Student: The target is uracil phosphoribosyltransferase from Candidatus Mycoplasma haematolamae.

Target sequence: MGKARDVNSNCELFSSCFRKISILIASEAAEEFKVEEKTINTPLMECTVKTIAKPITVIPVLRSGLIMADAMRFLFEDCTIAHLGLYRDDSLNAVKYYEKFPPELANTKILLCDPLIATAATVMKSLDIIYNEHKFTDVTLLGILISRQAADLLSQKYPNLNIYVADMDEKLNDYGYILPGVGDAGNRLFGTA

Starting minibinder: MKVLGMENFTREPLRFILGMAANYDDFTEEDKEKVREIQRRLEETDDLDEVRRMLREFMRSFR

Structure prediction before any mutation:
């Protein structure tokens, strides 16, 4: 986070830090997964390998969630990527503008990826879509930086939701940015400042 | 003492994920050496909280 927090870190360094943190967040979340043995055949012999028992669906909240999805795809090469696009309207409510989900999410573990969790509005809307529109229940939230306010709200509203983040900051500004934070993650990740 | 099933379950998934992480393209050789240190400790200790503390300390180097 120090390298990522530094205003002088360029897009490449910022993105590299976020990808590395995402690998380590997934490692910390390892208890969410079950490993099984699978018998396969090489061209030469039968052998056993280890694999994740339950299919994984990664839901990156666009745009910044894409950086975490890159790390998840490396770790879980067979995962499905289900993109979710949300924006904040004039009343600061999260509104869906894009979704591409597989026709069935049953029997999958969902990794909801949103790097900066400030007011929780985006996460709560994402969870409403996943839980209520798609009737799915096996969700783990992965983030990089969360506000105290968002952590308290999500823990109260979703007591069974497991949340893994790298860091927590105590304050938001008047525009809903985490302080000291990292600025706008989407702009810093993708060079649209 | 932890419940053996839960501890074994947690250890095995962490072993799997760290095995993948050790070859992550964005990690420098120094980063990969840190992952290998964590992998070795995972196999040596009965205290998985120690391993989690090592993960969080490593993560701080990017903060």
């Amino acid at each position: 986070m120090g390298k990522a927090r530094d205003v002088n870190s360029n897009c490449e360094l910022f993105s590299s830090c976020f990808r590395k943190i995402s690998i380590l967040i997934a490692s910390e979340a390892a208890e969410e997964f079950k490993v099984e043995e699978k018998t396969i055949n090489t061209p030469l012999m039968e052998c056993t390998v280890k694999t994740i028992a339950k299919p994984i669906t990664v839901i990156p909240v666009l745009r910044s969630g894409l950086i975490m999805a890159d790390a998840m795809r490396f770790l879980f090469e067979d995962c499905t990527i289900a993109h979710l696009g949300l924006y904040r309207d004039d009343s600061l409510n999260a509104v869906k503008y894009y979704e591409k989900f597989p026709p069935e999410l049953a029997n999958t573990k969902i990794l909801l990826c949103d790097p900066l969790i400030a007011t929780a509005a985006t996460v709560m809307k994402s969870l409403d879509i996943i839980y209520n529109e798609h009737k799915f229940t096996d969700v783990t939230l992965l983030g990089i930086l969360i506000s105290r306010q968002a952590a308290d709200l999500l823990s109260q509203k979703y007591p069974n939701l497991n949340i893994y983040v790298a860091d927590m900051d105590e304050k938001l500004n008047d525009y809903g940015y985490i302080l000291p934070g990292v600025g706008d993650a989407g702009n810093r990740l993708f060079g649209t400042a | 003492m932890k419940v053996l099933g839960m501890e074994n379950f947690t250890r095995e998934p962490l072993r799997f994920i760290l095995g993948m992480a050790a070859n992550y393209d964005d990690f420098t050789e120094e980063d990969k050496e840190k992952v290998r240190e964590i992998q070795r400790r995972l196999e040596e200790t009965d205290d998985l909280d120690e391993v989690r503390r090592m993960l969080r300390e490593f993560m701080r180097s990017f903060r």

Tutor: Every structure and binding effect we discuss is computed rather than measured.

Student: The first design is F27Q/L55Y. The binder's loop residue F27 rests against target K20 and I23, and L55, in helix 3, against target S27. Does it bind better or worse than the start?

Tutor: Far worse, by prediction. No reliable bound arrangement emerges, so the start remains the working design. Glutamine may give up hydrophobic contact, or tyrosine may crowd the target, but the two effects can't be separated.

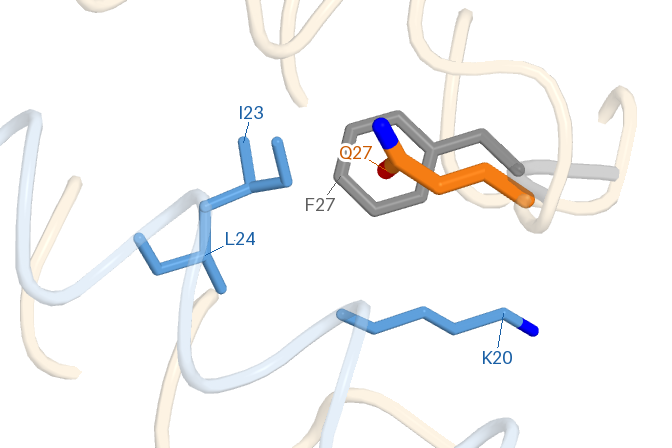
F27Q overlaid on the earlier pose, with the old side chain gray, the new one orange, and target K20, I23 and L24 blue. Here and below, any dashes link polar atoms that lie close in one sampled model; the text counts only contacts that most of the models share.

Student: What does L18P/Y24F do? Binder L18, in helix 1, grazes target S27, while the loop residue Y24 lies against target R19, I23 and F74.

Tutor: It greatly weakens predicted binding, and the binder has no dependable placement. Proline lacks the backbone NH that a helix needs, making it a plausible culprit, though Y24F could contribute.

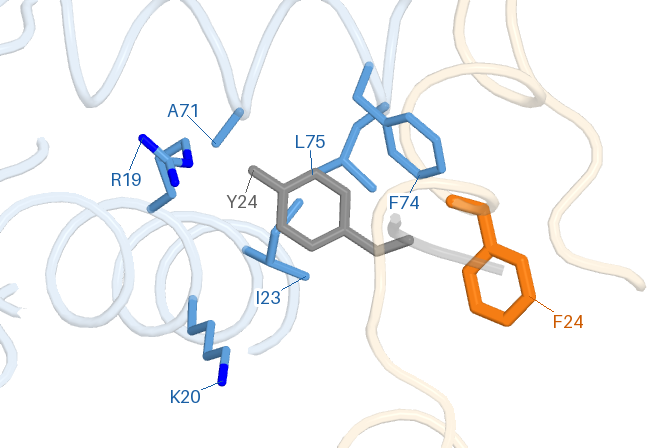
Y24F overlaid on the earlier pose, beside target R19, I23 and F74.

Student: Binder F62, in helix 3, nestles among target C17, K20, I21 and L24. Is F62S likely to strengthen binding?

Tutor: No, it is expected to weaken it severely, with no convincing complex. Serine is small and polar, so it probably leaves this largely hydrophobic patch uncovered.

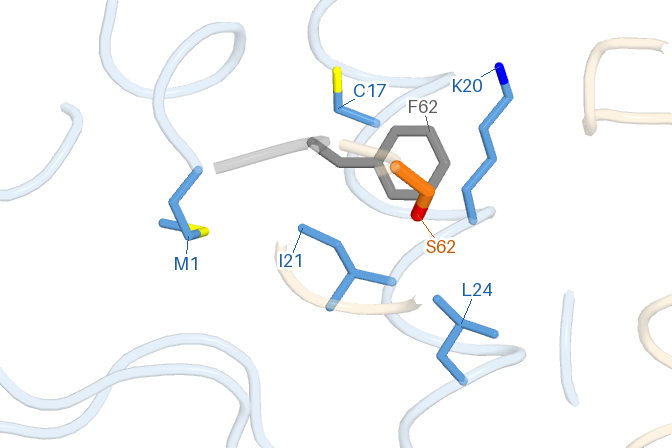
F62S overlaid on the earlier pose, among target C17, K20, I21 and L24.

Student: Is Y24N a gain-of-affinity substitution? It replaces the binder's loop tyrosine against target R19, I23 and F74.

Tutor: No, predicted affinity falls sharply. Asparagine still reaches target I23 and F74 but loses R19, and binder P13 and L14 shed contacts, although others form elsewhere. An aromatic ring probably covers this surface better than a short amide.

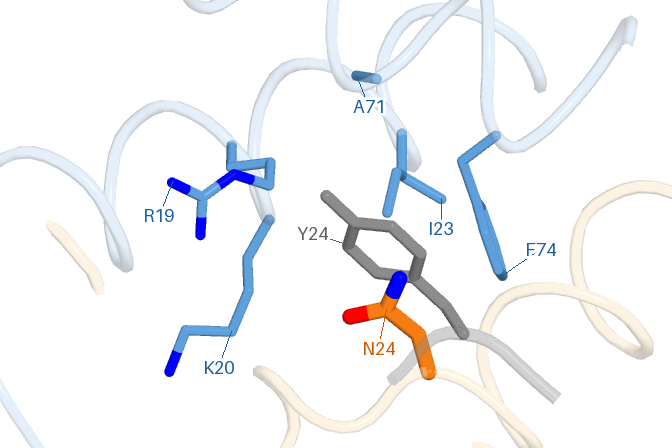
Y24N beside target R19, I23 and F74.

Student: Suppose I'm considering ordering A21S/F62Y. Binder A21, in helix 1, only brushes target I23 and L75, and F62 occupies the patch around target I21 and L24. Better or worse?

Tutor: Much worse; modelled binding drops, and no trustworthy pose remains. Both substitutions add a hydroxyl near hydrophobic surface, where burial may be costly without a hydrogen-bond partner. Either could be responsible.

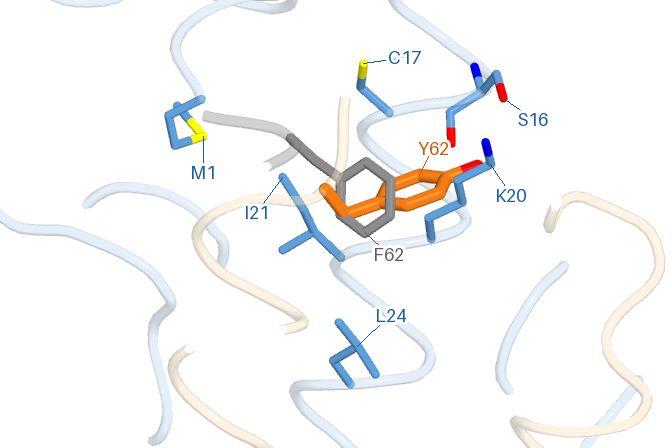
F62Y overlaid on the earlier pose, among target C17, K20, I21 and L24.

Student: In helix 3, binder R52 forms a salt bridge with target E31, and F62 meets target C17, K20, I21 and L24. What does R52K/F62N do?

Tutor: It weakens computed binding greatly, leaving the placement uncertain. Lysine preserves the charge, so the earlier F62S result makes losing phenylalanine the likelier cause.

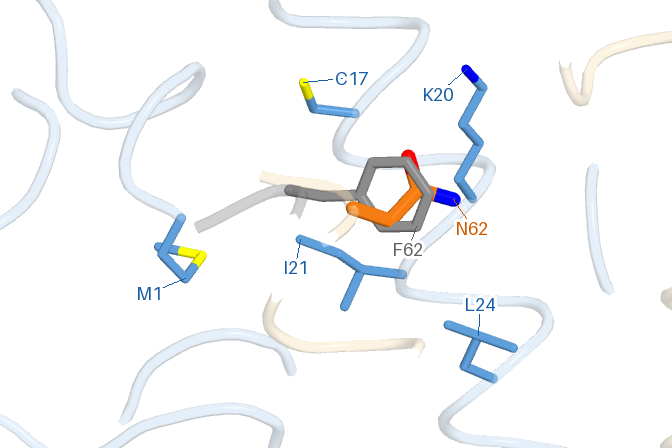
F62N overlaid on the earlier pose, among target C17, K20, I21 and L24.

Student: Is F27Y/M59I likely to help? Binder F27 touches target K20 and I23, and M59, in helix 3, touches target L24, I25 and A166.

Tutor: No, predicted binding is far weaker, with no pose firm enough to interpret. The added hydroxyl or the branched isoleucine might fit poorly. The start is still the working design.

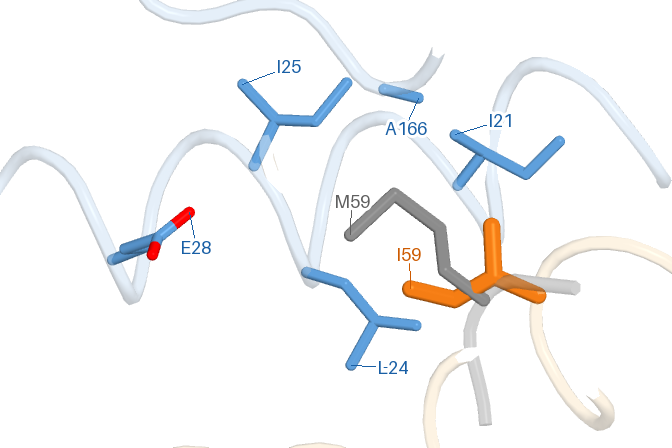
M59I near target L24, I25 and A166.

Student: Does M1S/F16W gain affinity? Binder M1 has no lasting target contact, while F16, in helix 1, sits against target V35, K50, T51 and I52.

Tutor: Yes, predicted affinity improves, and this becomes the working design. W16 hydrogen-bonds to the backbone of target K50 and contacts V35, I52 and F76 there. Binder S1 makes no steady contact, so tryptophan's larger ring and NH donor are the likelier explanation, though neither substitution is tested alone.

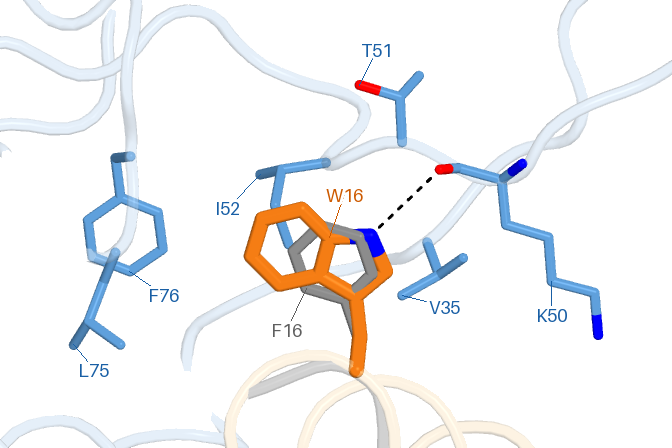
F16W among target V35, K50, I52 and F76.

Student: L55I changes the helix 3 leucine touching target S27. Would it bind better or worse than the new working design?

Tutor: Neither; the prediction is about the same, and it isn't kept. Isoleucine meets target L24 and E28 instead, apparently trading one modest contact surface for another.

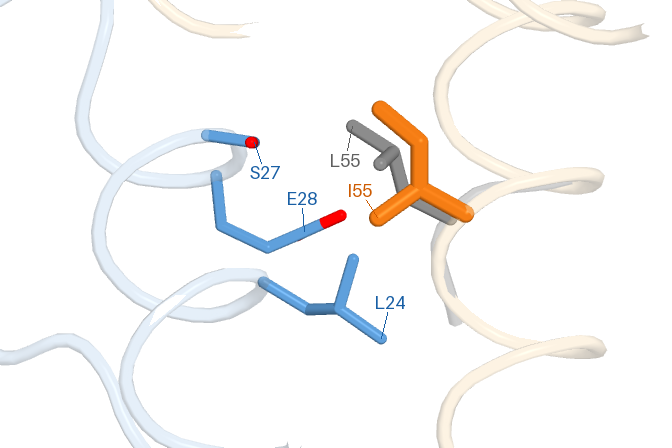
L55I beside target L24, S27 and E28.

Student: What does P13A/R52F do? Binder P13, in helix 1, touches target A30, F33 and V35, and R52 pairs with target E31.

Tutor: Nothing notable; computed binding holds steady. A13 retains target A30 and F33 but loses V35, while F52 leans on target E28. The salt bridge seems dispensable, unless the substitutions offset each other. Neither carries forward.

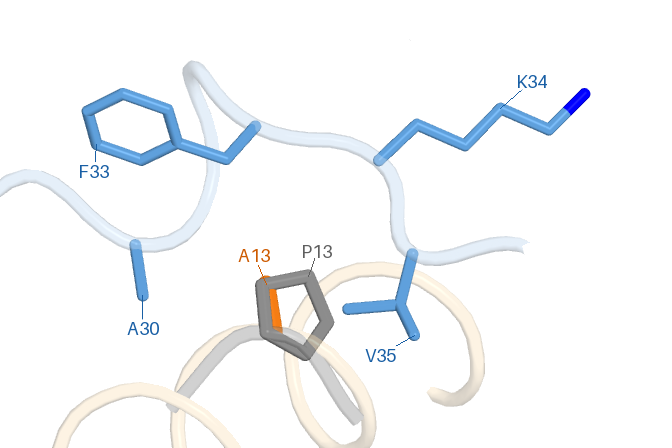
P13A beside target A30, F33 and V35.

Student: Binder L14, in helix 1, contacts target S27 and A30, and Y24 contacts target R19, I23 and F74. Is L14Q/Y24F likely to strengthen binding?

Tutor: No, it is predicted to weaken it. F24 keeps the same partners, Q14 touches target A30 and E31, and binder W16 loses its hydrogen bond and its contact with target F76. A polar residue at 14 may unsettle helix 1, but the missing tyrosine hydroxyl could also matter.

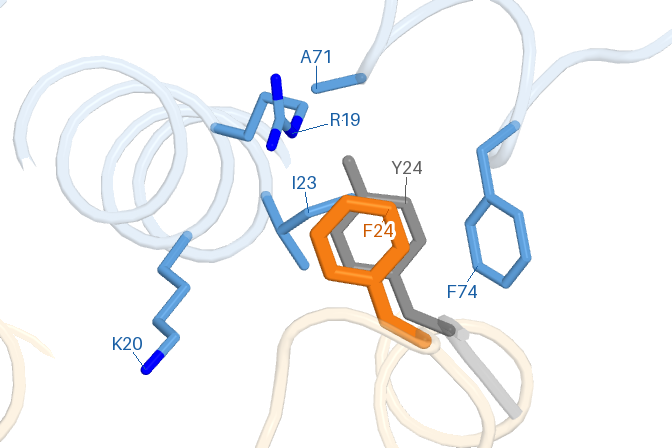
Y24F against target R19, I23 and F74.

Student: Does R63L raise affinity? The binder's terminal arginine forms a salt bridge with target D167 but lies near the positively charged target R5.

Tutor: Yes, modelled affinity improves, and R63L joins the working design. Leucine packs against target R5, I21, L145 and D167, and its backbone hydrogen-bonds to those of target A4 and R5. Hydrophobic contact and relief from charge repulsion probably outweigh the lost salt bridge.

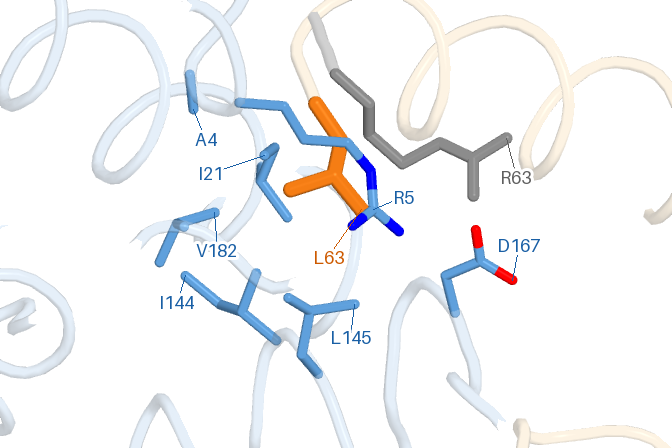
R63L among target A4, R5, I21, L145 and D167.

Student: Would M20K/Y24H be a better or worse one to order? Binder M20, in helix 1, skims target F74 and L75, and Y24 covers target R19, I23 and F74.

Tutor: Neither; expected binding is about level, so the working design stays. K20 of the binder touches target L75 and forms a salt bridge with target E77, while H24 keeps tyrosine's partners. Histidine's flat ring may supply what asparagine lacks.

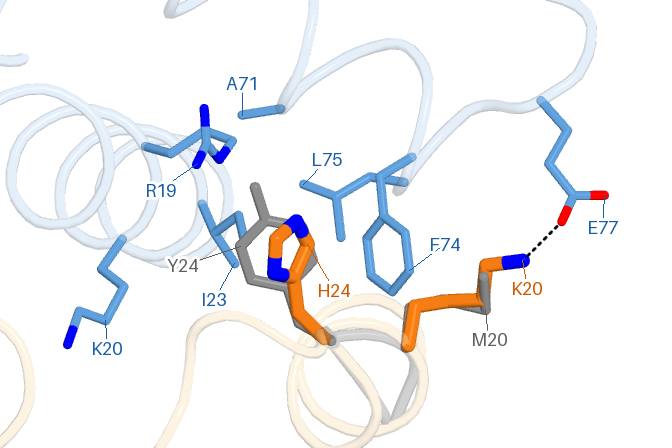
M20K and Y24H near target R19, I23, F74, L75 and E77.

Student: What does M59I do alone? Binder M59 now touches target L24, I25, E28 and A166.

Tutor: Very little to predicted binding, and it isn't adopted. Isoleucine keeps those neighbours, so either hydrophobic side chain seems to serve. That points toward F27Y as the trouble in F27Y/M59I, although the working design has since changed.

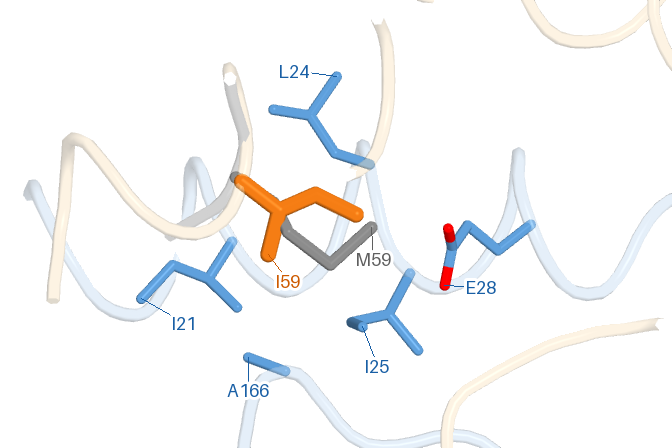
M59I against target L24, I25, E28 and A166.

Student: Is R52F alone likely to strengthen binding? In the working design, binder R52 only just reaches target E28.

Tutor: No, it is predicted to be neutral, so arginine stays. Phenylalanine settles against target E28, while binder K2 loses a salt bridge with target E31. Position 52 appears not to need a charge.

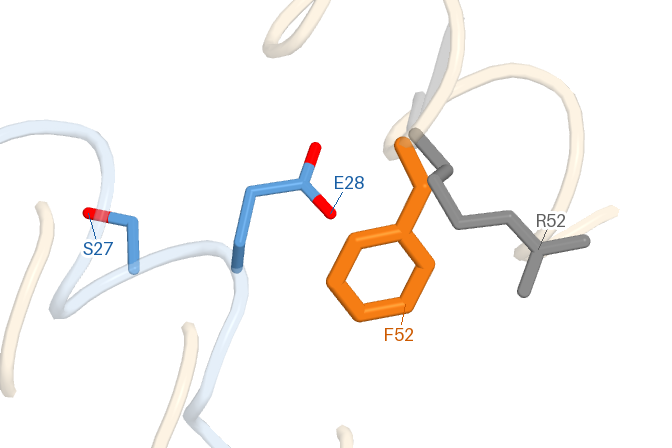
R52F beside target S27 and E28.

Student: Is T10I a gain-of-affinity substitution? This binder loop threonine makes only glancing contact with target E31.

Tutor: No, computed affinity is essentially unchanged, and threonine stays. Isoleucine merely brushes target A30 and E31, probably burying too little surface to help.

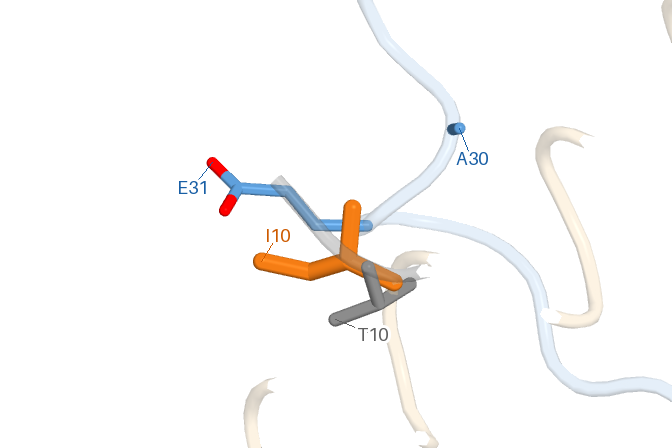
T10I near target A30 and E31.

Student: Does P13V/Y24H bind better or worse? Binder P13 meets target A30, F33 and V35, and Y24 meets target R19, I23 and F74.

Tutor: Neither; it is modelled as about the same and isn't kept. V13 loses target V35, H24 loses target R19, and binder W16 loses its hydrogen bond. New contacts, including binder F9 with target V35, may compensate.

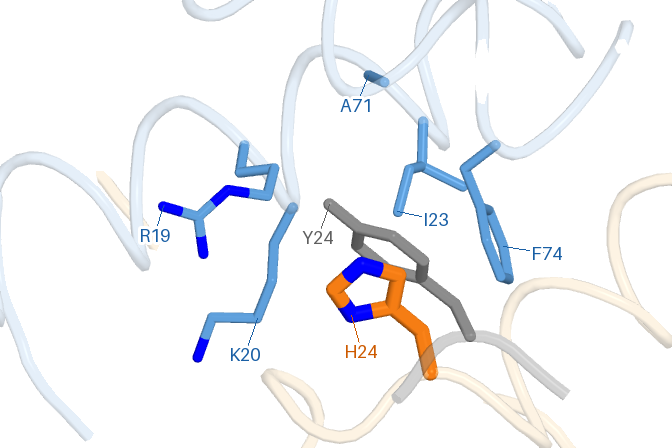
Y24H near target R19, I23 and F74.

Student: What does P13V do by itself, replacing that proline against target A30, F33 and V35?

Tutor: Predicted binding holds steady, so proline stays. Valine keeps target A30 and F33, and binder F9 again picks up target V35. The matching outcomes suggest that Y24H costs little. Binder W16 again loses its hydrogen bond, so that bond seems not to be essential.

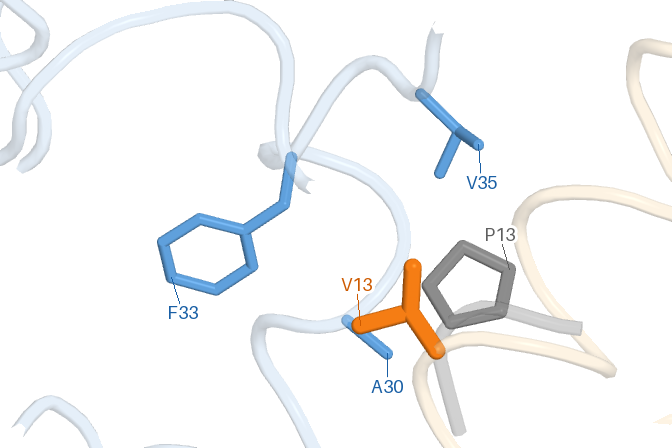
P13V beside target A30, F33 and V35.

Student: Which design is best overall?

Tutor: The one carrying M1S/F16W/R63L. It is predicted to bind far better than the start, with a confidently modelled interface.

Final sequence: SKVLGMENFTREPLRWILGMAANYDDFTEEDKEKVREIQRRLEETDDLDEVRRMLREFMRSFL

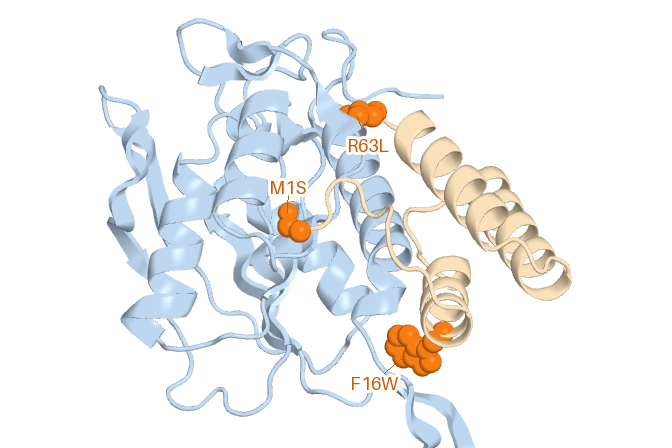
The final complex, with the target pale blue, the binder pale orange, and the side chains changed by M1S/F16W/R63L as orange spheres.

Student: What does this target want from a binder?

Tutor: The predictions favor hydrophobic coverage of the target helix bearing I21, I23 and L24. The clearest requirements on the binder are phenylalanine at 62 and an aromatic ring at 24, with tyrosine or histidine serving. They also favor leucine at 63, near target R5 and L145, and probably tryptophan at 16, beside target K50 and F76. Binder F27 and L14 look worth keeping, though that evidence comes from paired substitutions.

Binder I17 adds hydrophobic contact, and E12, D26 and D31 pair with target K50, R19 and K20 respectively, but none is varied here. Binder positions 10, 13 and 52 are more forgiving, and 55 and 59 accept isoleucine without predicted gain.

The predictions argue against small polar residues at binder positions 24 and 62, and against arginine at 63. Less directly, they also discourage added hydroxyls on the rings at 27 and 62, and proline in the middle of helix 1.